The target is a phage tail protein from Bilophila: MLKLTALVEHIMSVTGVEREKVSAFVDQGEILLTGRNIGHGIEVCLFKYDGVISIERYAGDGLFLTALVAAWLQDHDDRRDGLKDPEIDIEINDFETSDVELAVEFEEPIDVVPDESGQLEFDGRRWSVAPVPVCAVERITGMTGRIKP

The starting design is a 65-residue minibinder: GDRERLERLLASFRKHSALLIAAEASGDRSAANEKNIRRFARRLRTLQHRLRADFGIRVIAPWEQ

This is the structural model for those sequences.
């Protein structure tokens, strides 16, 4: 599950905003090839992207929404060095509602693990995309050229 | 209803298209204007995704002209 998806689910869970009013998409995704051995598999890339979240006719407190996003990032994505700060745009519709757009840059690893039934063929064997085994933080990133094998 | 929501999304699309066109045509090279251009373009991409996903409608953005 992308960090973007986790953030969207968190916002909806806390604010109660209806699903039909919320949309999200990955913008300007980059695949950063790494090939790093991580013991139980291989990190094939870092996935770096702008996560864009839109909320139509948000009736809640914009300050609260800002704090909610900031708090979540500090708890679940605290290693953001080199990433752009989140942006929030609030466009007032009327005295009751606003259109909100959040832009949050993320970078997260995509790992693969050995799997005889996997759909990926790589380095002479078959793999599947791993669920991250860590319960605290999960990261998927875009493209980076790194000096490694 | 669905029709009212579609009308709101289309109105927002037209509004942000006009804002982007004006910002690009202004000749303003300030960091503030460049940020606005980026933000308006991103908003238009959001609206394109929503209109396509929810209503099956494709709208033409300024950069597609």
């Amino acid at each position: 599950m992308l960090k973007l998806t986790a953030l969207v689910e968190h916002i909806m869970s806390v604010t109660g905003v209806e699903r039909e009013k919320v949309s999200a998409f990955v913008d300007q995704g980059e695949i950063l090839l790494t090939g790093r051995n991580i013991g139980h598999g291989i990190e094939v890339c870092l996935f770096k992207y702008d996560g864009v979240i839109s909320i139509e006719r948000y009736a809640g407190d914009g300050l609260f929404l800002t704090a909610l996003v900031a708090a979540w990032l500090q708890d679940h994505d605290d290693r953001r060095d080199g990433l752009k700060d989140p942006e929030i745009d609030i466009e007032i519709n009327d005295f009751e509602t606003s259109d909100v757009e959040l832009a949050v840059e993320f970078e997260e690893p995509i790992d693969v693990v050995p799997d005889e039934s996997g759909q990926l063929e790589f380095d002479g064997r078959r793999w599947s995309v791993a669920p991250v085994p860590v319960c605290a933080v999960e990261r998927i990133t875009g493209m980076t050229g790194r000096i490694k094998p | 209803g669905d029709r009212e929501r579609l009308e709101r999304l289309l109105a927002s699309f037209r509004k942000h298209s006009a804002l982007l066109i004006a910002a690009e045509a202004s000749g303003d090279r300030s960091a503030a204007n460049e940020k606005n251009i980026r933000r308006f373009a991103r908003r238009l991409r959001t609206l394109q995704h929503r209109l396509r996903a929810d209503f099956g409608i494709r709208v033409i953005a300024p950069w597609e002209q």

The site lies mostly on target strands, where acidic D27, E87, D89, E91 and E101 accompany S23 and the nonpolar F25, V52 and A103. A target loop adds E56 and R57. The binder meets this surface mainly with its arginine-rich helix 2, supported by helix 1. All structures and outcomes are computed predictions, with no laboratory measurement behind them. Each mutant is compared with the baseline, the best design up to that point.

## Mutant 1

H16Q/R38Q/R42Q is predicted to bind worse than the starting design. Glutamine cannot keep the salt bridges from binder R42 to target E87, D89 and E101, a plausible cause. Binder H16, which hydrogen-bonds to target E91, changes too, and the mutant has no reliable placement.

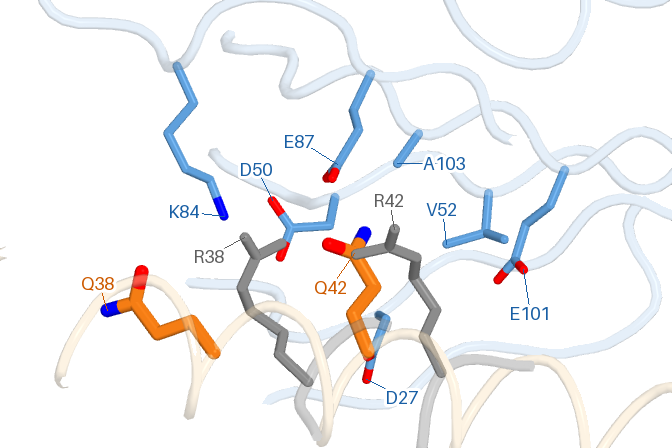
R42Q and R38Q near target E87 and E101, with old side chains gray, new ones orange and target residues blue. Only one of the repeated predictions is pictured each time, with dashes for its possible hydrogen bonds; the description keeps to bonds found in a majority of the models.

## Mutant 2

K15Y/R43M/T46F is predicted to destabilize the complex. It removes the charges that pair binder K15 with target E91 and binder R43 with target E101, along with the threonine hydroxyl at position 46. The new contacts are uncertain.

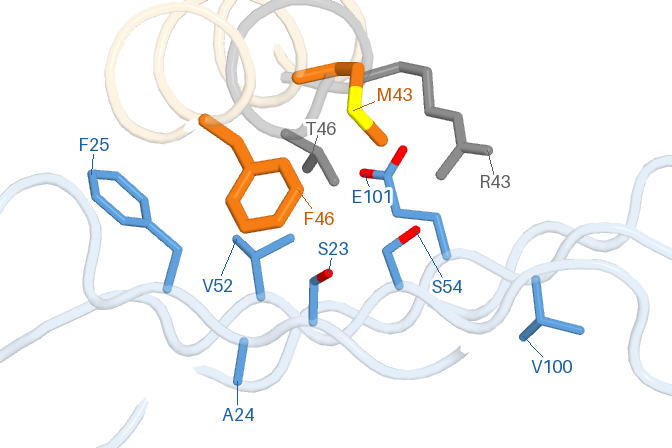
T46F and R43M beside target F25, S54 and E101.

## Mutant 3

Predicted binding is weaker for R5K/R42K/R50W. The lysines preserve charge, but tryptophan cannot reproduce the salt bridge from binder R50 to target E56. Without a dependable bound structure, the cause stays open.

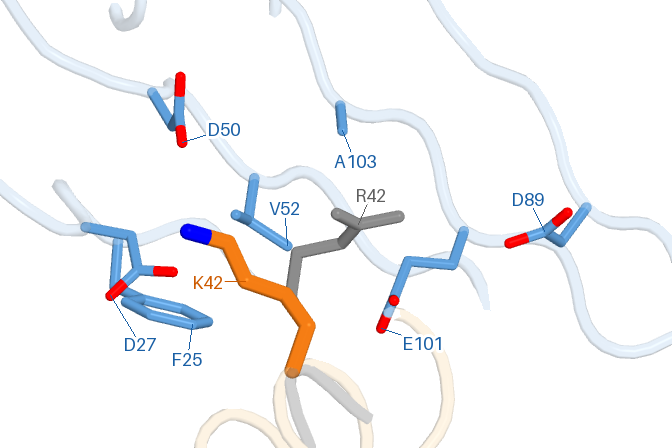
R42K laid onto the earlier design's pose, near target D89 and E101.

## Mutant 4

D2R/R8L/R50I is predicted to bind far better and becomes the baseline. Binder R50 hydrogen-bonds to target S23 and the E20 and K21 backbone, and pairs with target E56, whereas I50 simply rests against target S23. R8L removes a positive charge close to target R57, and position 2 makes no lasting contact in either form.

The binder shifts, and its H16 loses the hydrogen bond to target E91. Compact nonpolar packing, less local repulsion or a better overall seating could each contribute, but no change is isolated.

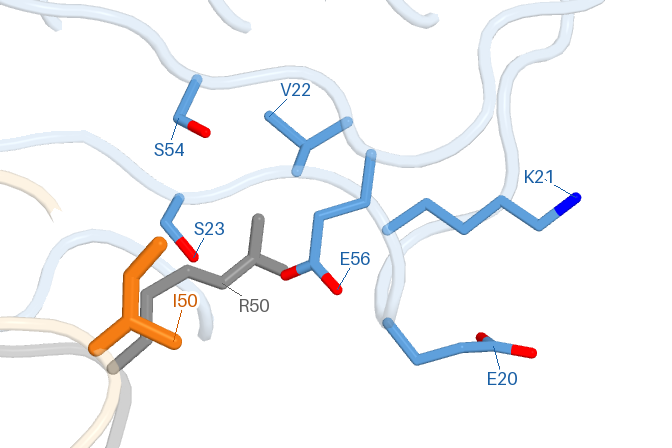
R50I with target E20, K21, S23 and E56.

## Mutant 5

R39Y/R42K/R45H is predicted to destabilize the complex greatly. In the baseline, binder R39 pairs with target E87 and D89, and binder R45 with target D27. Tyrosine and a mostly neutral histidine probably serve these carboxylates poorly, though their placement is unresolved.

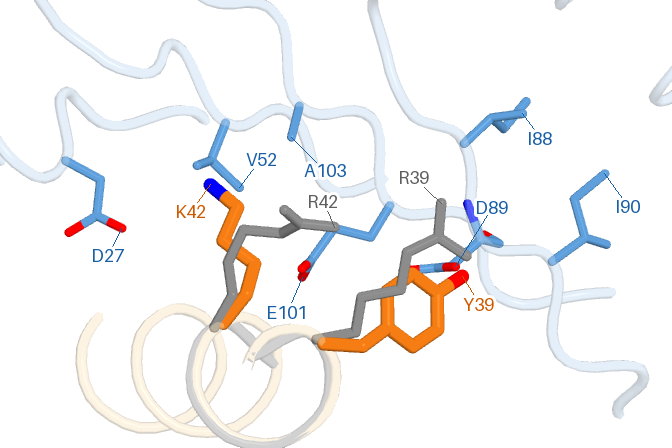
R39Y and R42K overlaid on the earlier pose, near target D89 and E101.

## Mutant 6

Predicted binding is stronger for L8R/H49F/A53Q, and all three changes enter the baseline. Binder F49 lies against target F25 as histidine did, and its more hydrophobic ring may suit that aromatic partner better. Position 53 has no persistent contact before or after. Binder R8 returns beside target R57, so an improved design can accommodate this like-charge pairing.

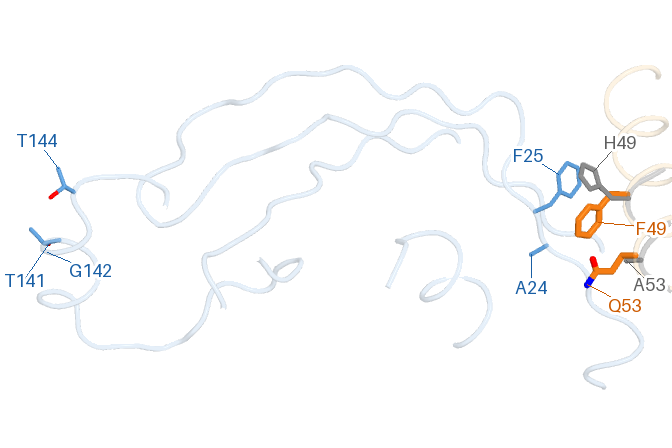
H49F and A53Q with target A24, F25 and T141.

## Mutant 7

L9D/K15Y/R42F is predicted to bind far worse. Aromatic rings replace binder K15 and R42, which both form salt bridges, while binder D9 may bring a negative charge near target E56. No clear binding mode emerges, consistent with a poorer charge match.

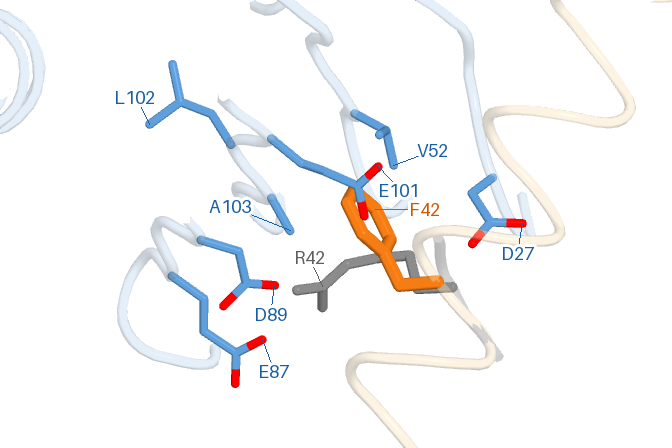
R42F superimposed on the earlier pose, among target E87, D89 and E101.

## Mutant 8

With R5H/R8W/I50L, predicted binding is much weaker. Binder W8 gains packing with target N93 and a hydrogen bond to target D99. However, position 5 loses its salt bridge to target E56, and binder L50 only grazes target S23. Binder R43 trades its hydrogen bond to target S54 for a salt bridge to target E56. The new contacts apparently fail to offset the losses.

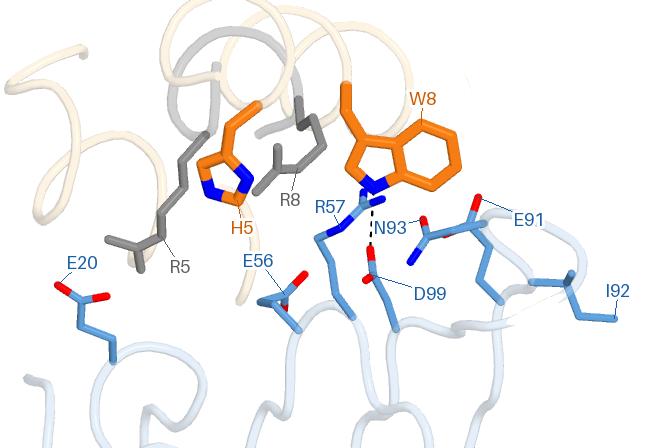
R8W and R5H near target E56, R57, N93 and D99.

## Mutant 9

R8S/R38F/R43M is predicted to destabilize the complex substantially. Binder M43 still touches target E101 but cannot pair with its charge, and binder S8 makes no steady contact. Target E87 loses its salt bridges to both binder R38 and the unchanged R39, suggesting that nonpolar contact is a poor substitute for charge pairing here.

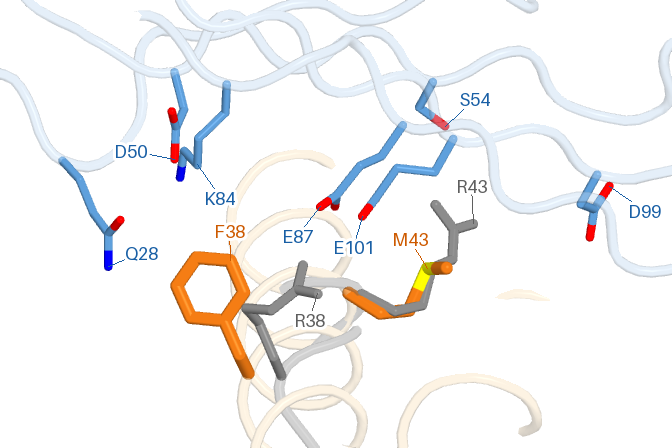
R43M and R38F near target S54, E87 and E101.

## Mutant 10

Much weaker binding is predicted for R8V/R42K/F49Y. Lysine may be unable to span target E87, D89 and E101 as the broad guanidinium group of binder R42 does. Tyrosine also adds a hydroxyl to the ring facing target F25, and the modelled complex is too uncertain to separate the effects.

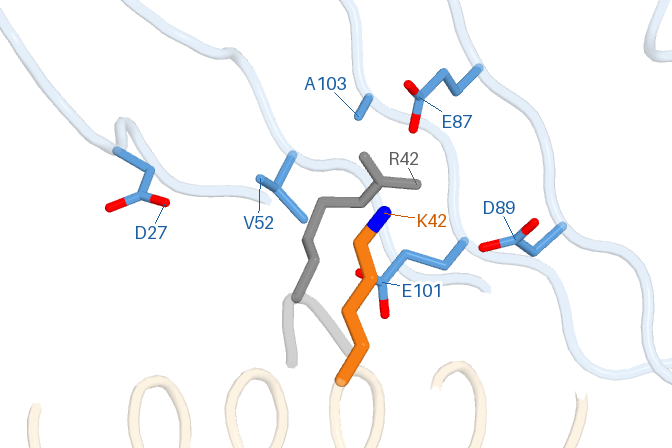
R42K among target E87, D89, E101 and A103.

## Mutant 11

R5K/L9Q/R39K is predicted to bind much worse. Contacts accumulate at target E56: binder K5 keeps the salt bridge, Q9 adds a hydrogen bond and R8 gains a salt bridge. Binder K39, however, touches target D89 without the arginine's salt bridges, and binder R38 no longer pairs with target E87. The patch around target E87 and D89 therefore seems to matter more than extra contacts at E56.

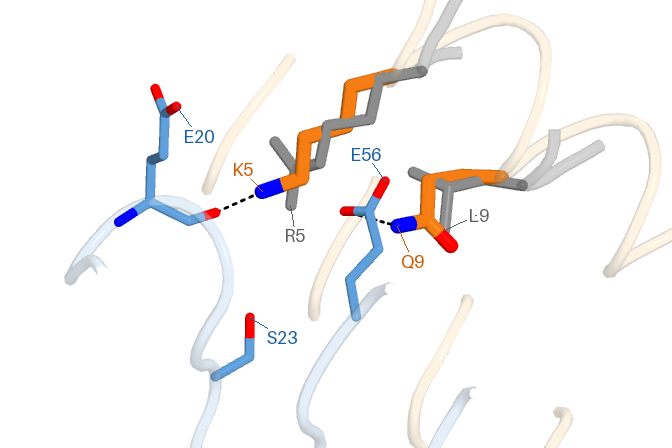
R5K and L9Q with target E20, S23 and E56.

## Mutant 12

For R39K/R45Y/F49E, predicted binding falls sharply. Tyrosine removes the charge facing target D27, and glutamate puts a carboxylate where a ring meets target F25. Both look unfavorable, although the mutant cannot be placed with confidence.

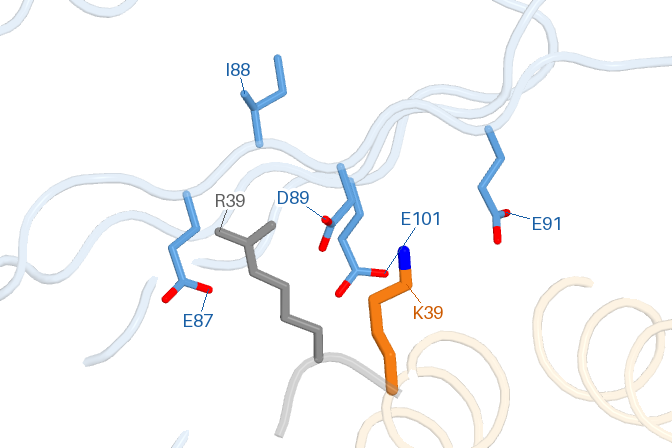
R39K near target E87 and D89.

## Mutant 13

R5N/R38Q/R43T is predicted to make the complex far less stable. These binder arginines pair with target E56, E87 and E101, respectively. Their neutral replacements yield no trustworthy arrangement, suggesting that polarity alone is insufficient.

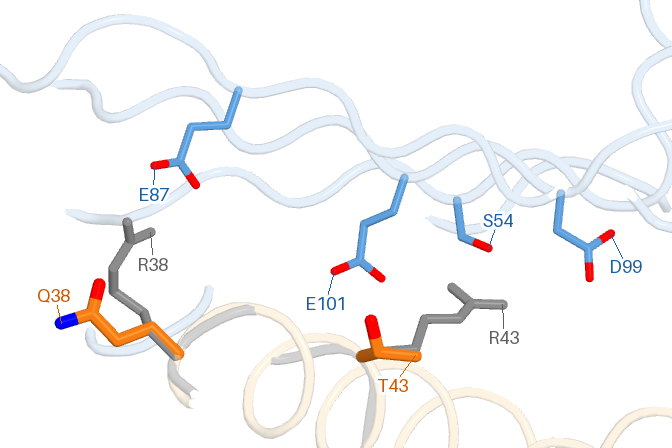
R43T and R38Q laid onto the earlier pose, with target S54, E87 and E101.

## Mutant 14

Predicted binding is far weaker with R8M/R43G/D54Y. Glycine deletes the side chain that reaches target S54 and E101, and it may also loosen helix 2. What the methionine and tyrosine contact is unresolved.

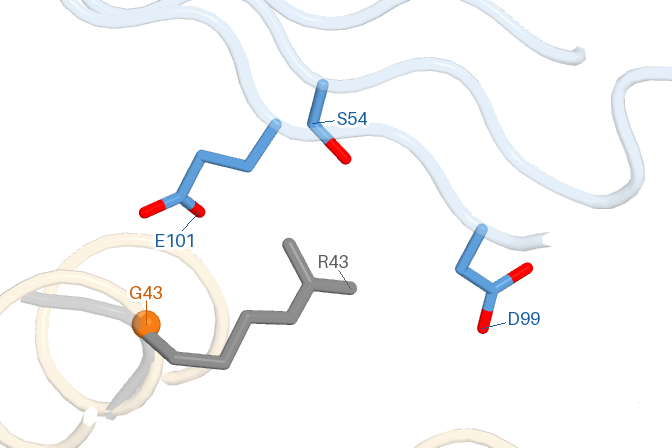
R43G overlaid on the earlier pose, beside target S54, D99 and E101.

## Mutant 15

R39E/R42G/D54E is predicted to destabilize the complex severely. Of the arginines shared by target E87 and D89, one reverses charge and the other loses its side chain. Repulsion is a likely factor, though no settled structure shows it.

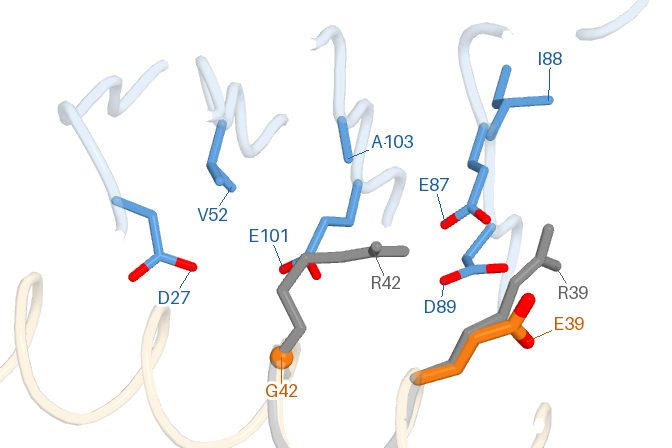
R42G and R39E placed on the earlier pose, near target E87, D89 and E101.

## Mutant 16

R5H/T46I/F49I is expected to bind far worse, with an uncertain placement. Binder T46 both touches target F25 and hydrogen-bonds to target E101, a dual role that isoleucine's side chain cannot fill. Losing the ring at position 49 and the arginine facing target E56 may add to the cost.

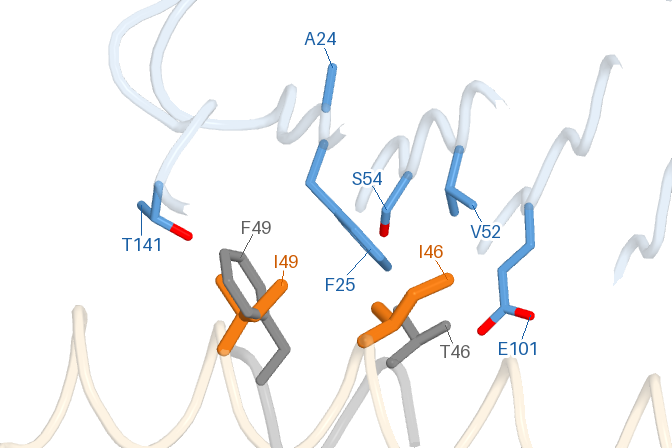
T46I and F49I beside target F25 and E101.

## Mutant 17

A large drop in binding is predicted for H16N/R45K/T46Y. Tyrosine may be too bulky between target F25 and E101, while binder N16 and K45 may fall short of target E91 and D27. The model offers no firm geometry to check this.

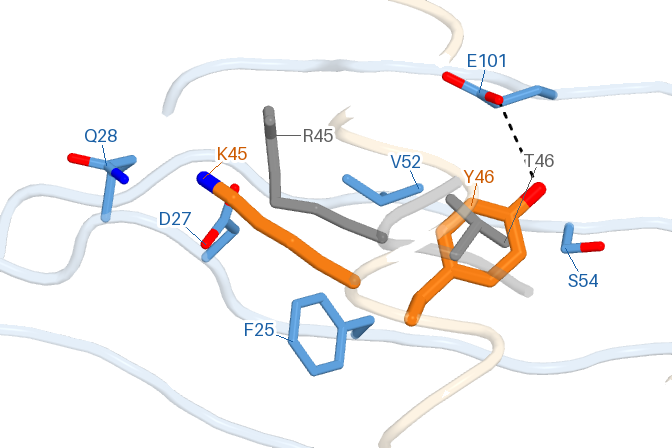
T46Y and R45K with target F25, D27 and E101.

## Mutant 18

R45M/F49L/I50S has much weaker predicted binding. Methionine cannot form the salt bridge to target D27, and the smaller side chains probably offer less packing to target F25 and S23. The bound arrangement is undetermined, and the baseline stands.

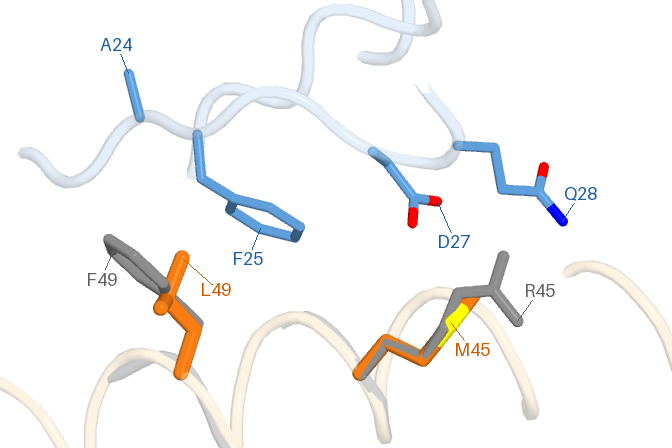
R45M and F49L superimposed on the earlier pose, near target F25 and D27.

## The resulting design

The best design overall is mutant 6, which carries D2R/H49F/R50I/A53Q and is predicted to bind far better than the start, with a confidently modelled interface.

Its sequence is: GRRERLERLLASFRKHSALLIAAEASGDRSAANEKNIRRFARRLRTLQFILRQDFGIRVIAPWEQ

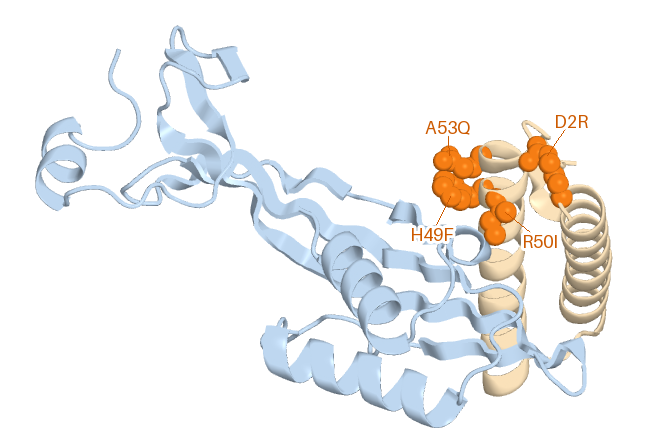
The final complex, with the target pale blue, the binder pale orange and side chains that differ from the start as orange spheres.

Because every mutant combines changes, preferences at single positions are inferences. The predictions favor a helix 2 that presents arginines to the target's acidic strands: binder R38, R39 and R42 around target E87 and D89, binder R42 and R43 at target E101, and binder R45 at target D27. Helix 1 supports these with R5 at target E56, and with K15 and H16 at target E91.

Further along helix 2, the predictions favor close packing: a small hydroxyl-bearing residue at 46, phenylalanine at 49 against target F25, and isoleucine at 50 against target S23. They disfavor designs with bulky rings at 46, nonaromatic residues at 49, or neutral or acidic replacements for the salt-bridging arginines above. Even lysine at 39, 42 or 45 appears only in mutants predicted to bind worse, suggesting that this target wants arginine's reach and hydrogen-bonding geometry as well as its charge.